Student: The target is a HipA N-terminal subdomain 1 domain-containing protein from Kosmotogaceae: MRKAVLYYRAEPDRKIPIGFLVFDGKHYSFEYDETALKNSETSSLIDILPFSRQTVTYSNKLFPFFSRRLPDKKRRDYHTILDRFGIRNNAELELLFVNNGRLPTDNFEITEIR

The starting antibody Fv is: VH: QVQLQQSGAELVKPGASVKLSCTPSGFSSTRIEIQWVKQRPEQGLEWIGRIPVKELDTKYDPKFQGKATITADTSSNTAYLQLSSLTSEDTAVYYCASPDHEIFTVEIKLYWGQGTTVTVSS VL: DIEMTQSPSSLGVSVGEKVTMSCKSSQNLLNKETELNLLAWYQQKPGQSPKLLIYWADTRASGVPDRFTGTGSGTDFTLTISSVKAEDLAVYYCQQTLKYPLTFGAGTKLELK

Co-folded model of the target and the binder:
């Protein structure tokens, strides 16, 4: 069972939990944090995200919101990238967690929890 | 224990209305969605509609538009199914059903109420 | 609406036999974004509420014996009981969960000889 929190970096030193990503070895789920749904600071941000506010979202593959943060699998150096980070299994989740899923174009980050 | 408690059996006259209730208890999920299903005697299951209790974004099968009205009380998470202008075709068992989802799991658990029998007799 | 067609309408078997039953949808139930086949199977024993057996076409619900197996993709789905037990006497329904209204099949009645 792999579990992660999606955060929004509202300030350089303050991040707000938005939702939870889970992988059980076969299926993914995503669910918004209830506090984030009610919080005026984050509620409008959630409205532009691709997940249901009403229900848990499920998938057989990593959701595009997360997978777009990863190196393209068709890159010639894709396996070199995996080797550089010592990744053997669950390549997408491992790559996602290497830099907390950060992109220069937004303020989201993803942190794995136990 | 997780359960859906439905209101008791109804014996009603044609042309009347009836309001059935479904109350979840013991659910782990903070977001509850109640679905309603009809089963006429010796017949199959018919999906009527659903309501997410907090958002109240109700959906219906078009066949039940005008016949069924689904509402909810957000404080108790109780869902209601109102049936109007009752006929013999409305004689059925009415079930409610709801998924329960624990945080940090992928498993779906679906719970069913015991059913409420509605009998429409002249 | 998505029409769900189940066959056969009834089926007689002996304890220990393998049973298969079919569910076909009028539309593809594969969600392209999630790659899930949005098809569920239910068991309803006489006088009881329905019980979820299988969701996403092939995922067994908690507490369901492993003799129940769901297979299929797209428009064609199968429920298999590998070795029927007496307690499996029920009507079995499929339901698509892709698009509202979430329509059911007419059911397959399993009868023990």

How does it sit?

Tutor: All structures and binding effects here are computed, with no experimental measurement behind them. Numbering is sequential along each chain; antibody residues carry VH or VL, and unprefixed residues are the target's. CDR-H3 lies across a strand surface, with VH F104 against K3, F20, V22 and I113. Y58 is surrounded by VH H101, VH V106, VH I108, VL L36 and VL W56. CDR-L1 follows S59 to K61, while CDR-H1 and CDR-H2 reach helical E34 and loop residue Q54.

Student: Should VH H101K with VH I103K go into the affinity-maturation round?

Tutor: Yes; the pair is predicted to boost binding and becomes the parent. In CDR-H3, VH K101 replaces hydrogen bonds to E31 and Y58 with a salt bridge to E31, still lying against V56 and Y58. VH K103 keeps the F20 contact. Pairing opposite charges plausibly helps, but neither mutation is tested alone.

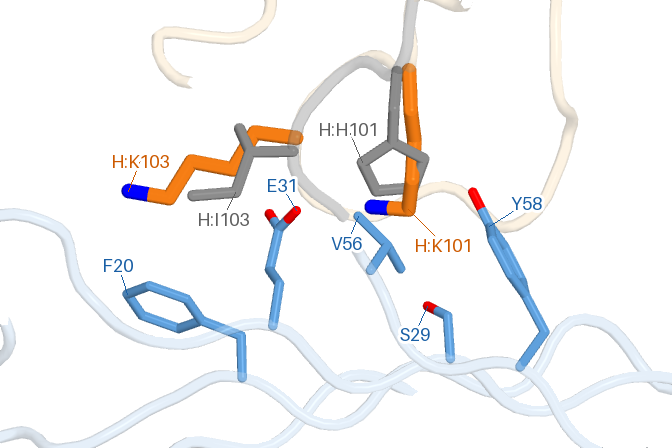
VH H101K and VH I103K near E31, Y58 and F20, with old side chains gray, new ones orange and target residues blue. Only one of the repeated predictions is pictured each time, with dashes for its possible hydrogen bonds; the text counts only contacts that most of the models share.

Student: Up, down or flat: binding after VH R31K, VH V106S and VL T34V?

Tutor: Sharply down, by prediction. VH S106 hydrogen-bonds to S29 and the H27 backbone but loses valine's contacts with V22, Y28 and Y58, perhaps being too small. VH K31 trades L37 and Q54 for T55 and an E31 salt bridge. VL V34 retains threonine's contacts.

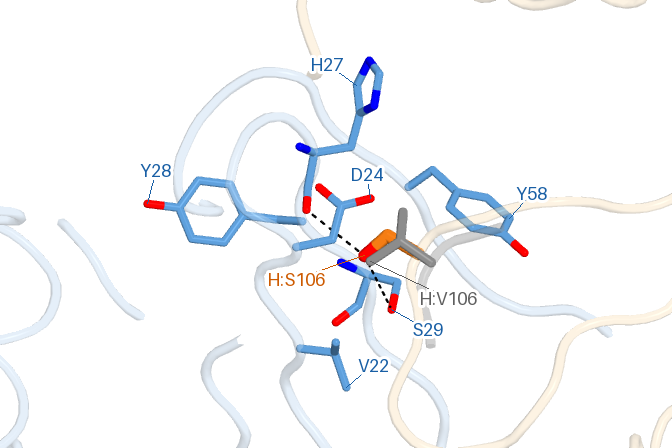
VH V106S beside V22, H27, S29 and Y58.

Student: Is VH I108L with VL L36Y a gain-of-binding variant?

Tutor: No, it loses heavily in predicted binding. VH L108 still meets Y58, and VL Y36 adds hydrogen bonds to H27 and the S59 and N60 backbone. However, VH V106 loses Y58 and VL T34 loses its S59 bond, suggesting that the ring crowds its neighbours.

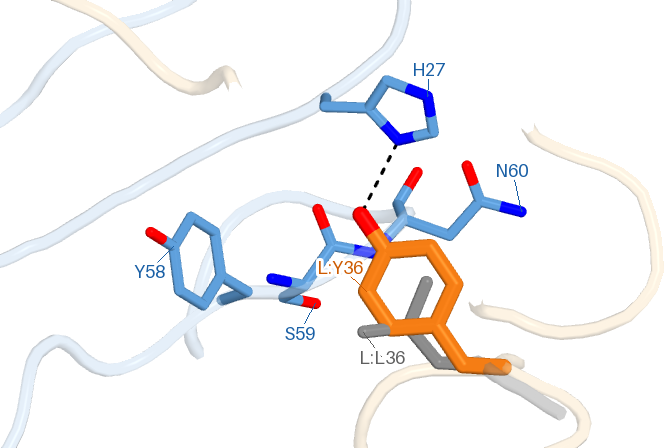
VL L36Y with H27, Y58, S59 and N60.

Student: Should VH D57G with VL T59L go forward?

Tutor: No; it is expected to undermine binding. Glycine removes the CDR-H2 aspartate's hydrogen bond to Q54, while VL L59 sits closer against H27. Despite new bonds elsewhere, CDR-H3 loses contacts with V22, Y28 and S29, so the cost may extend beyond Q54.

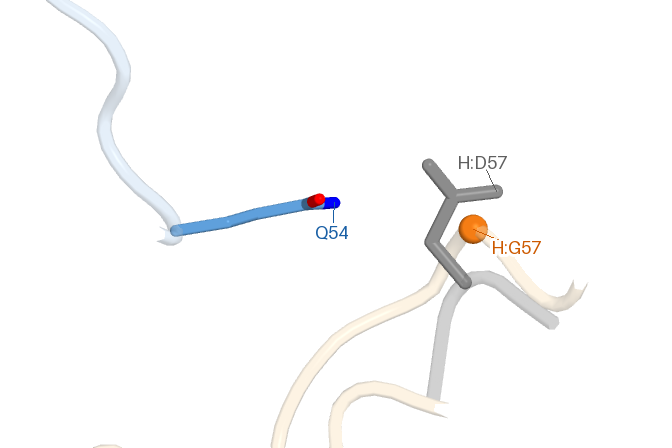
VH D57G next to Q54.

Student: Which way does binding go after VH E55L, VH I108L and VL L36M?

Tutor: Down, as modelled. VH L55 still touches Q54 and VL M36 extends to H27, but VH L108 only grazes Y58. Isoleucine's branching may suit that ring better, though the mutations are not separated.

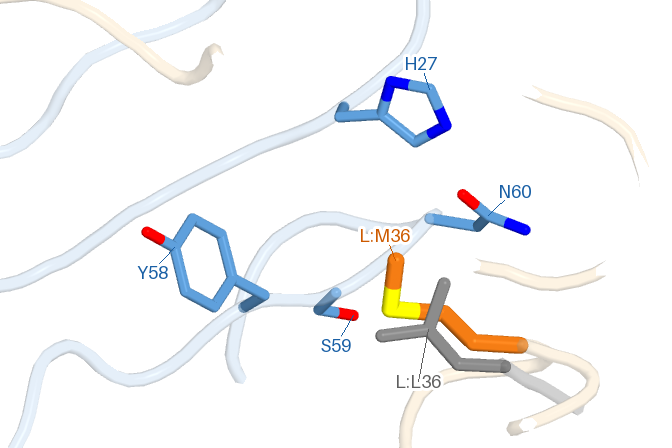
VL L36M among H27, Y58, S59 and N60.

Student: Do VH K54N and VL T34L gain binding?

Tutor: No, predicted binding falls. VH K54, only brushing E34 in this parent, becomes an asparagine with no steady contact. VL L34 keeps the backbone bonds to S59 and N60 but leaves Y58. Losing either the charge near E34 or the ring contact could matter.

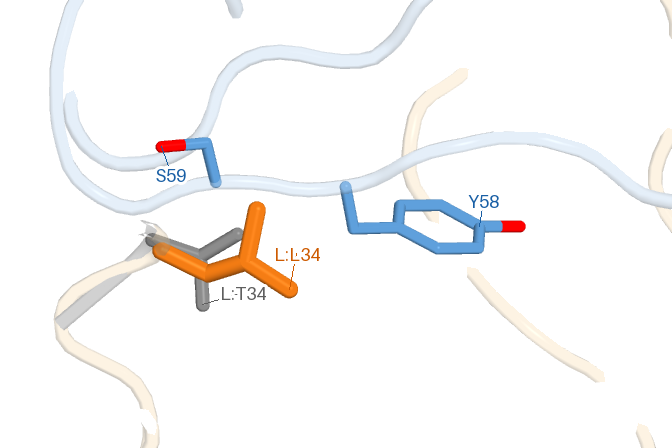
VL T34L alongside Y58 and S59.

Student: Do VH E55Q, VH V106L and VL L36E belong in the maturation round?

Tutor: No; they are predicted to undermine binding severely. No reliable placement emerges, so the new contacts are unknown. VH L106 may overfill valine's site between V22 and Y58, and VL E36 would put a charge where leucine covers Y58. VH Q55 removes a charge beside Q54.

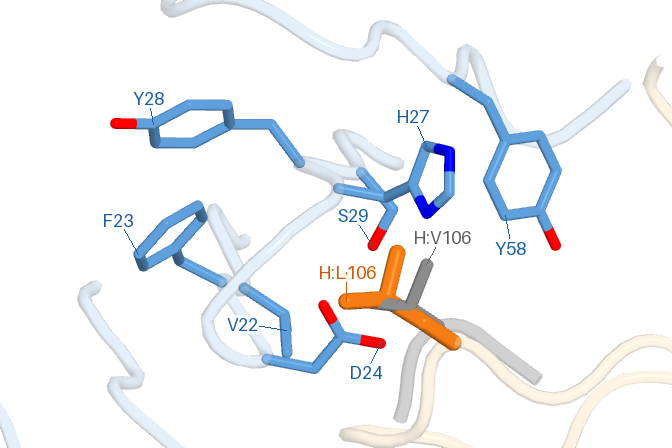
VH V106L with V22, D24, H27 and Y58.

Student: Up, down or flat after VH T105V, VH I108N and VL L36T?

Tutor: Far down in the prediction, with no trustworthy bound structure. In the parent, VH T105 bonds to S29 through its backbone, which valine could also do. The other mutations make hydrophobic neighbours of Y58 polar, a likelier cause, though only an inferred one.

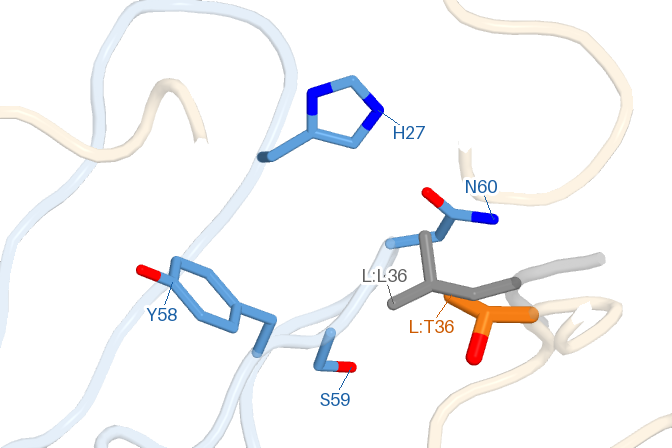
VL L36T near Y58, S59 and N60.

Student: Do VH K101R, VL T34I and VL L36F make a gain-of-binding variant?

Tutor: No, the computed loss is large. VH R101 preserves the E31 salt bridge, VL F36 adds H27, and VL I34 drops the S59 hydrogen bond. That bond also disappears in the candidate with VL Y36, hinting at crowding, but the contacts hardly explain so big a fall.

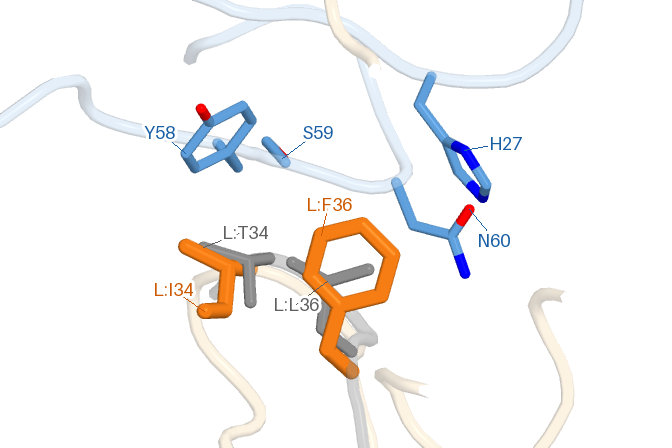
VL T34I and VL L36F with H27, Y58, S59 and N60.

Student: Should VH P52V with VH I108T advance?

Tutor: No; modelled binding weakens. VH V52 makes fuller contact with Q54, and VH T108 hydrogen-bonds to Y58 instead of nestling against it. VH K101 also loses Y58, and VH V106 loses Y28. The new bond may be poor compensation for hydrophobic cover.

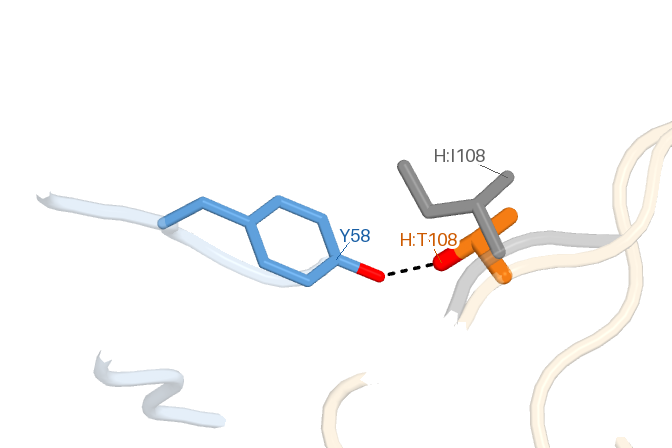
VH I108T beside Y58.

Student: Where does binding move with VH I108V and VL L36M?

Tutor: It is predicted to stay flat, so the parent stands. VH V108 holds Y58, VL M36 adds H27, and VL D58 gains a salt bridge to K26, while contacts with Q54 and Y28 thin. Since methionine is tolerated here, the earlier VL L36M candidate more likely suffers from VH E55L or VH I108L.

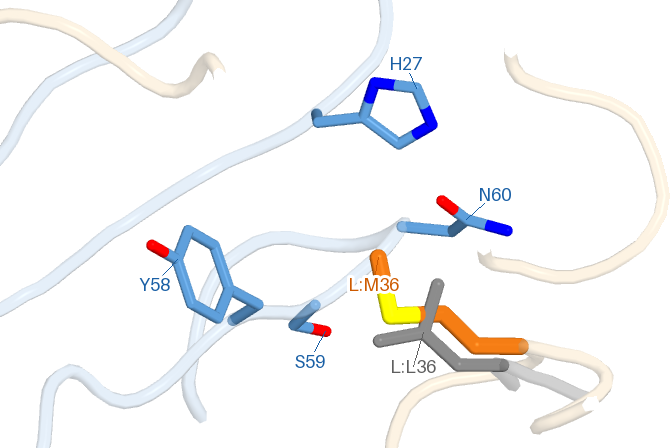
VL L36M with H27, Y58, S59 and N60.

Student: Would VH R31L, VL E35R and VL L36G count as a gain?

Tutor: No, predicted binding drops steeply, and the complex cannot be placed with confidence. VH L31 cannot repeat arginine's hydrogen bond to the Y32 backbone, VL R35 would face K61 with a like charge, and VL G36 has no side chain for Y58. Any could contribute.

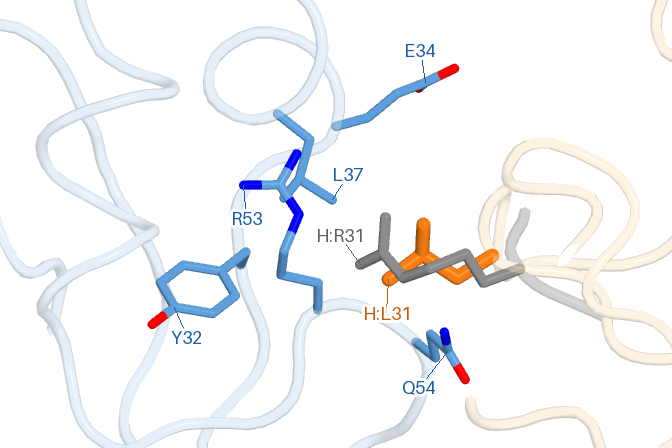
VH R31L near Y32, E34, L37 and Q54.

Student: Should VH T30K, VH D57R and VL L36Q enter the round?

Tutor: No; they are expected to reduce binding. VH K30 touches E34 without forming a salt bridge, and VL Q36 adds a hydrogen bond to N60. VH R57 gives up the Q54 hydrogen bond, as glycine does, which suggests that aspartate is useful there.

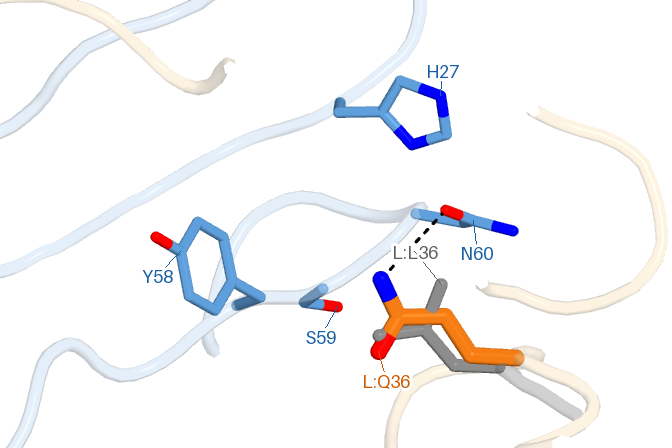
VL L36Q against Y58, S59 and N60.

Student: Up, down or flat with VH P52F, VH V106T and VL E35D?

Tutor: Up, by prediction, and this becomes the parent. VH F52 rests against Q54 and T55, where proline scarcely reaches Q54. VH T106 loses Y28, S29 and Y58 but hydrogen-bonds to D24 and, unlike serine, keeps V22, perhaps through its methyl group. VL D35 preserves the K61 salt bridge. Nearby, VL K32 gains a backbone bond to K61, while VH R50 loses its bond to Q54. No mutation can take sole credit.

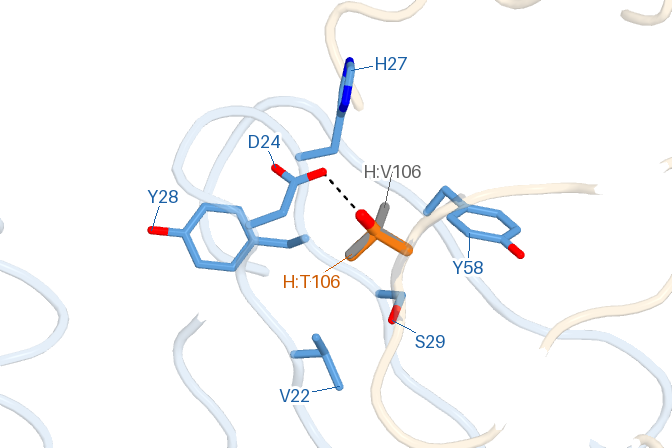
VH V106T beside V22, D24 and H27.

Student: Is VH K54R with VH K101H a gain-of-binding variant?

Tutor: No, it is computed to be neutral, and the parent stays. VH R54 keeps the E34 salt bridge without lysine's close approach to positive K38. VH H101 exchanges the E31 salt bridge for a hydrogen bond to Y58. That cautions against crediting the earlier gain to VH K101 alone.

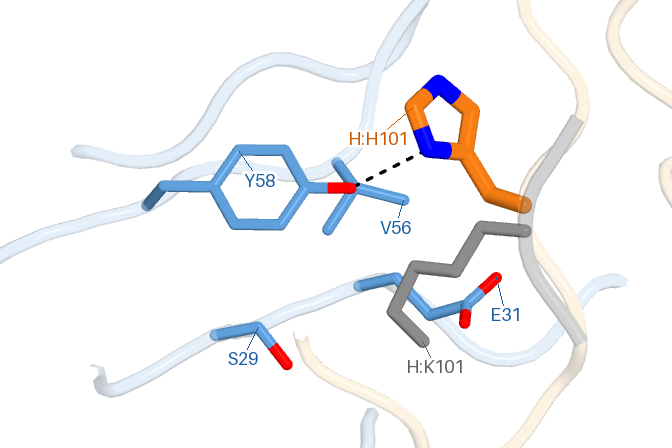
VH K101H with E31, V56 and Y58.

Student: Should VH K54R with VH T105S go into maturation?

Tutor: Optional; predicted binding is essentially unaffected, so the parent is kept. VH R54 again pairs with E34, though VH R31 loses L37. VH S105 retains the S29 bond, which uses its backbone and so probably needs no methyl group.

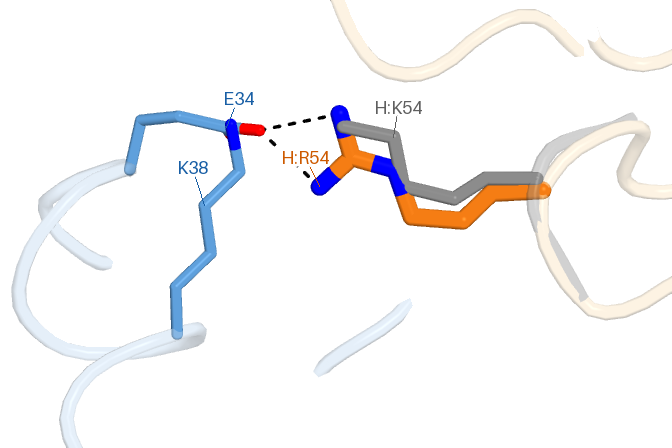
VH K54R near E34 and K38.

Student: And which way after VH K54R with VL E33D?

Tutor: Flat, as modelled, with no change of parent. Either acid at VL 33 only skims S59 and K61, so shortening it probably matters little. Arginine behaves as before at E34, and VH R31 again loses L37.

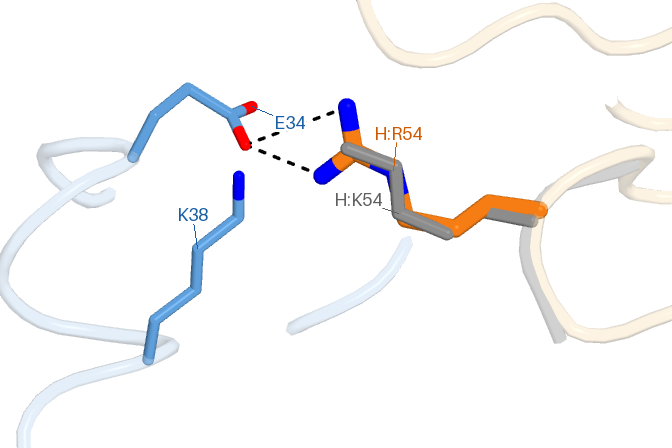
VH K54R with E34 and K38.

Student: Which design is best overall?

Tutor: The one carrying VH P52F, VH H101K, VH I103K, VH V106T and VL E35D. It has a confidently modelled interface and is predicted to bind far better than the start: VH: QVQLQQSGAELVKPGASVKLSCTPSGFSSTRIEIQWVKQRPEQGLEWIGRIFVKELDTKYDPKFQGKATITADTSSNTAYLQLSSLTSEDTAVYYCASPDKEKFTTEIKLYWGQGTTVTVSS VL: DIEMTQSPSSLGVSVGEKVTMSCKSSQNLLNKETDLNLLAWYQQKPGQSPKLLIYWADTRASGVPDRFTGTGSGTDFTLTISSVKAEDLAVYYCQQTLKYPLTFGAGTKLELK

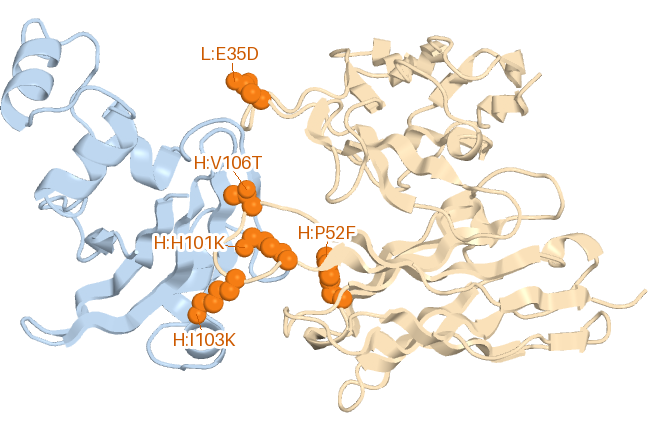
The final complex, with the target pale blue, the binder pale orange and side chains that differ from the start as orange spheres.

Student: What does this target want from a binder?

Tutor: The predictions favor hydrophobic, aliphatic cover around Y58: leucine or methionine at VL 36, and isoleucine or valine at VH 108. They favor a small branched residue at VH 106, with threonine reaching D24, and the best design keeps VH F104 over F20 and V22 and VH T105 bonded to S29. Around this core, they favor an acid at VL 35 for K61, lysine or arginine at VH 54 for E34, and lysine or histidine at VH 101. Q54 appears well served by VH D57 and VH F52.

Although mutations come in combinations, the predictions argue against aromatic, polar or tiny residues at VL 36, polar ones at VH 108, and replacing VL T34 or VH R31. Added hydrogen bonds often accompany weaker predicted binding when the fit around Y58 is disturbed.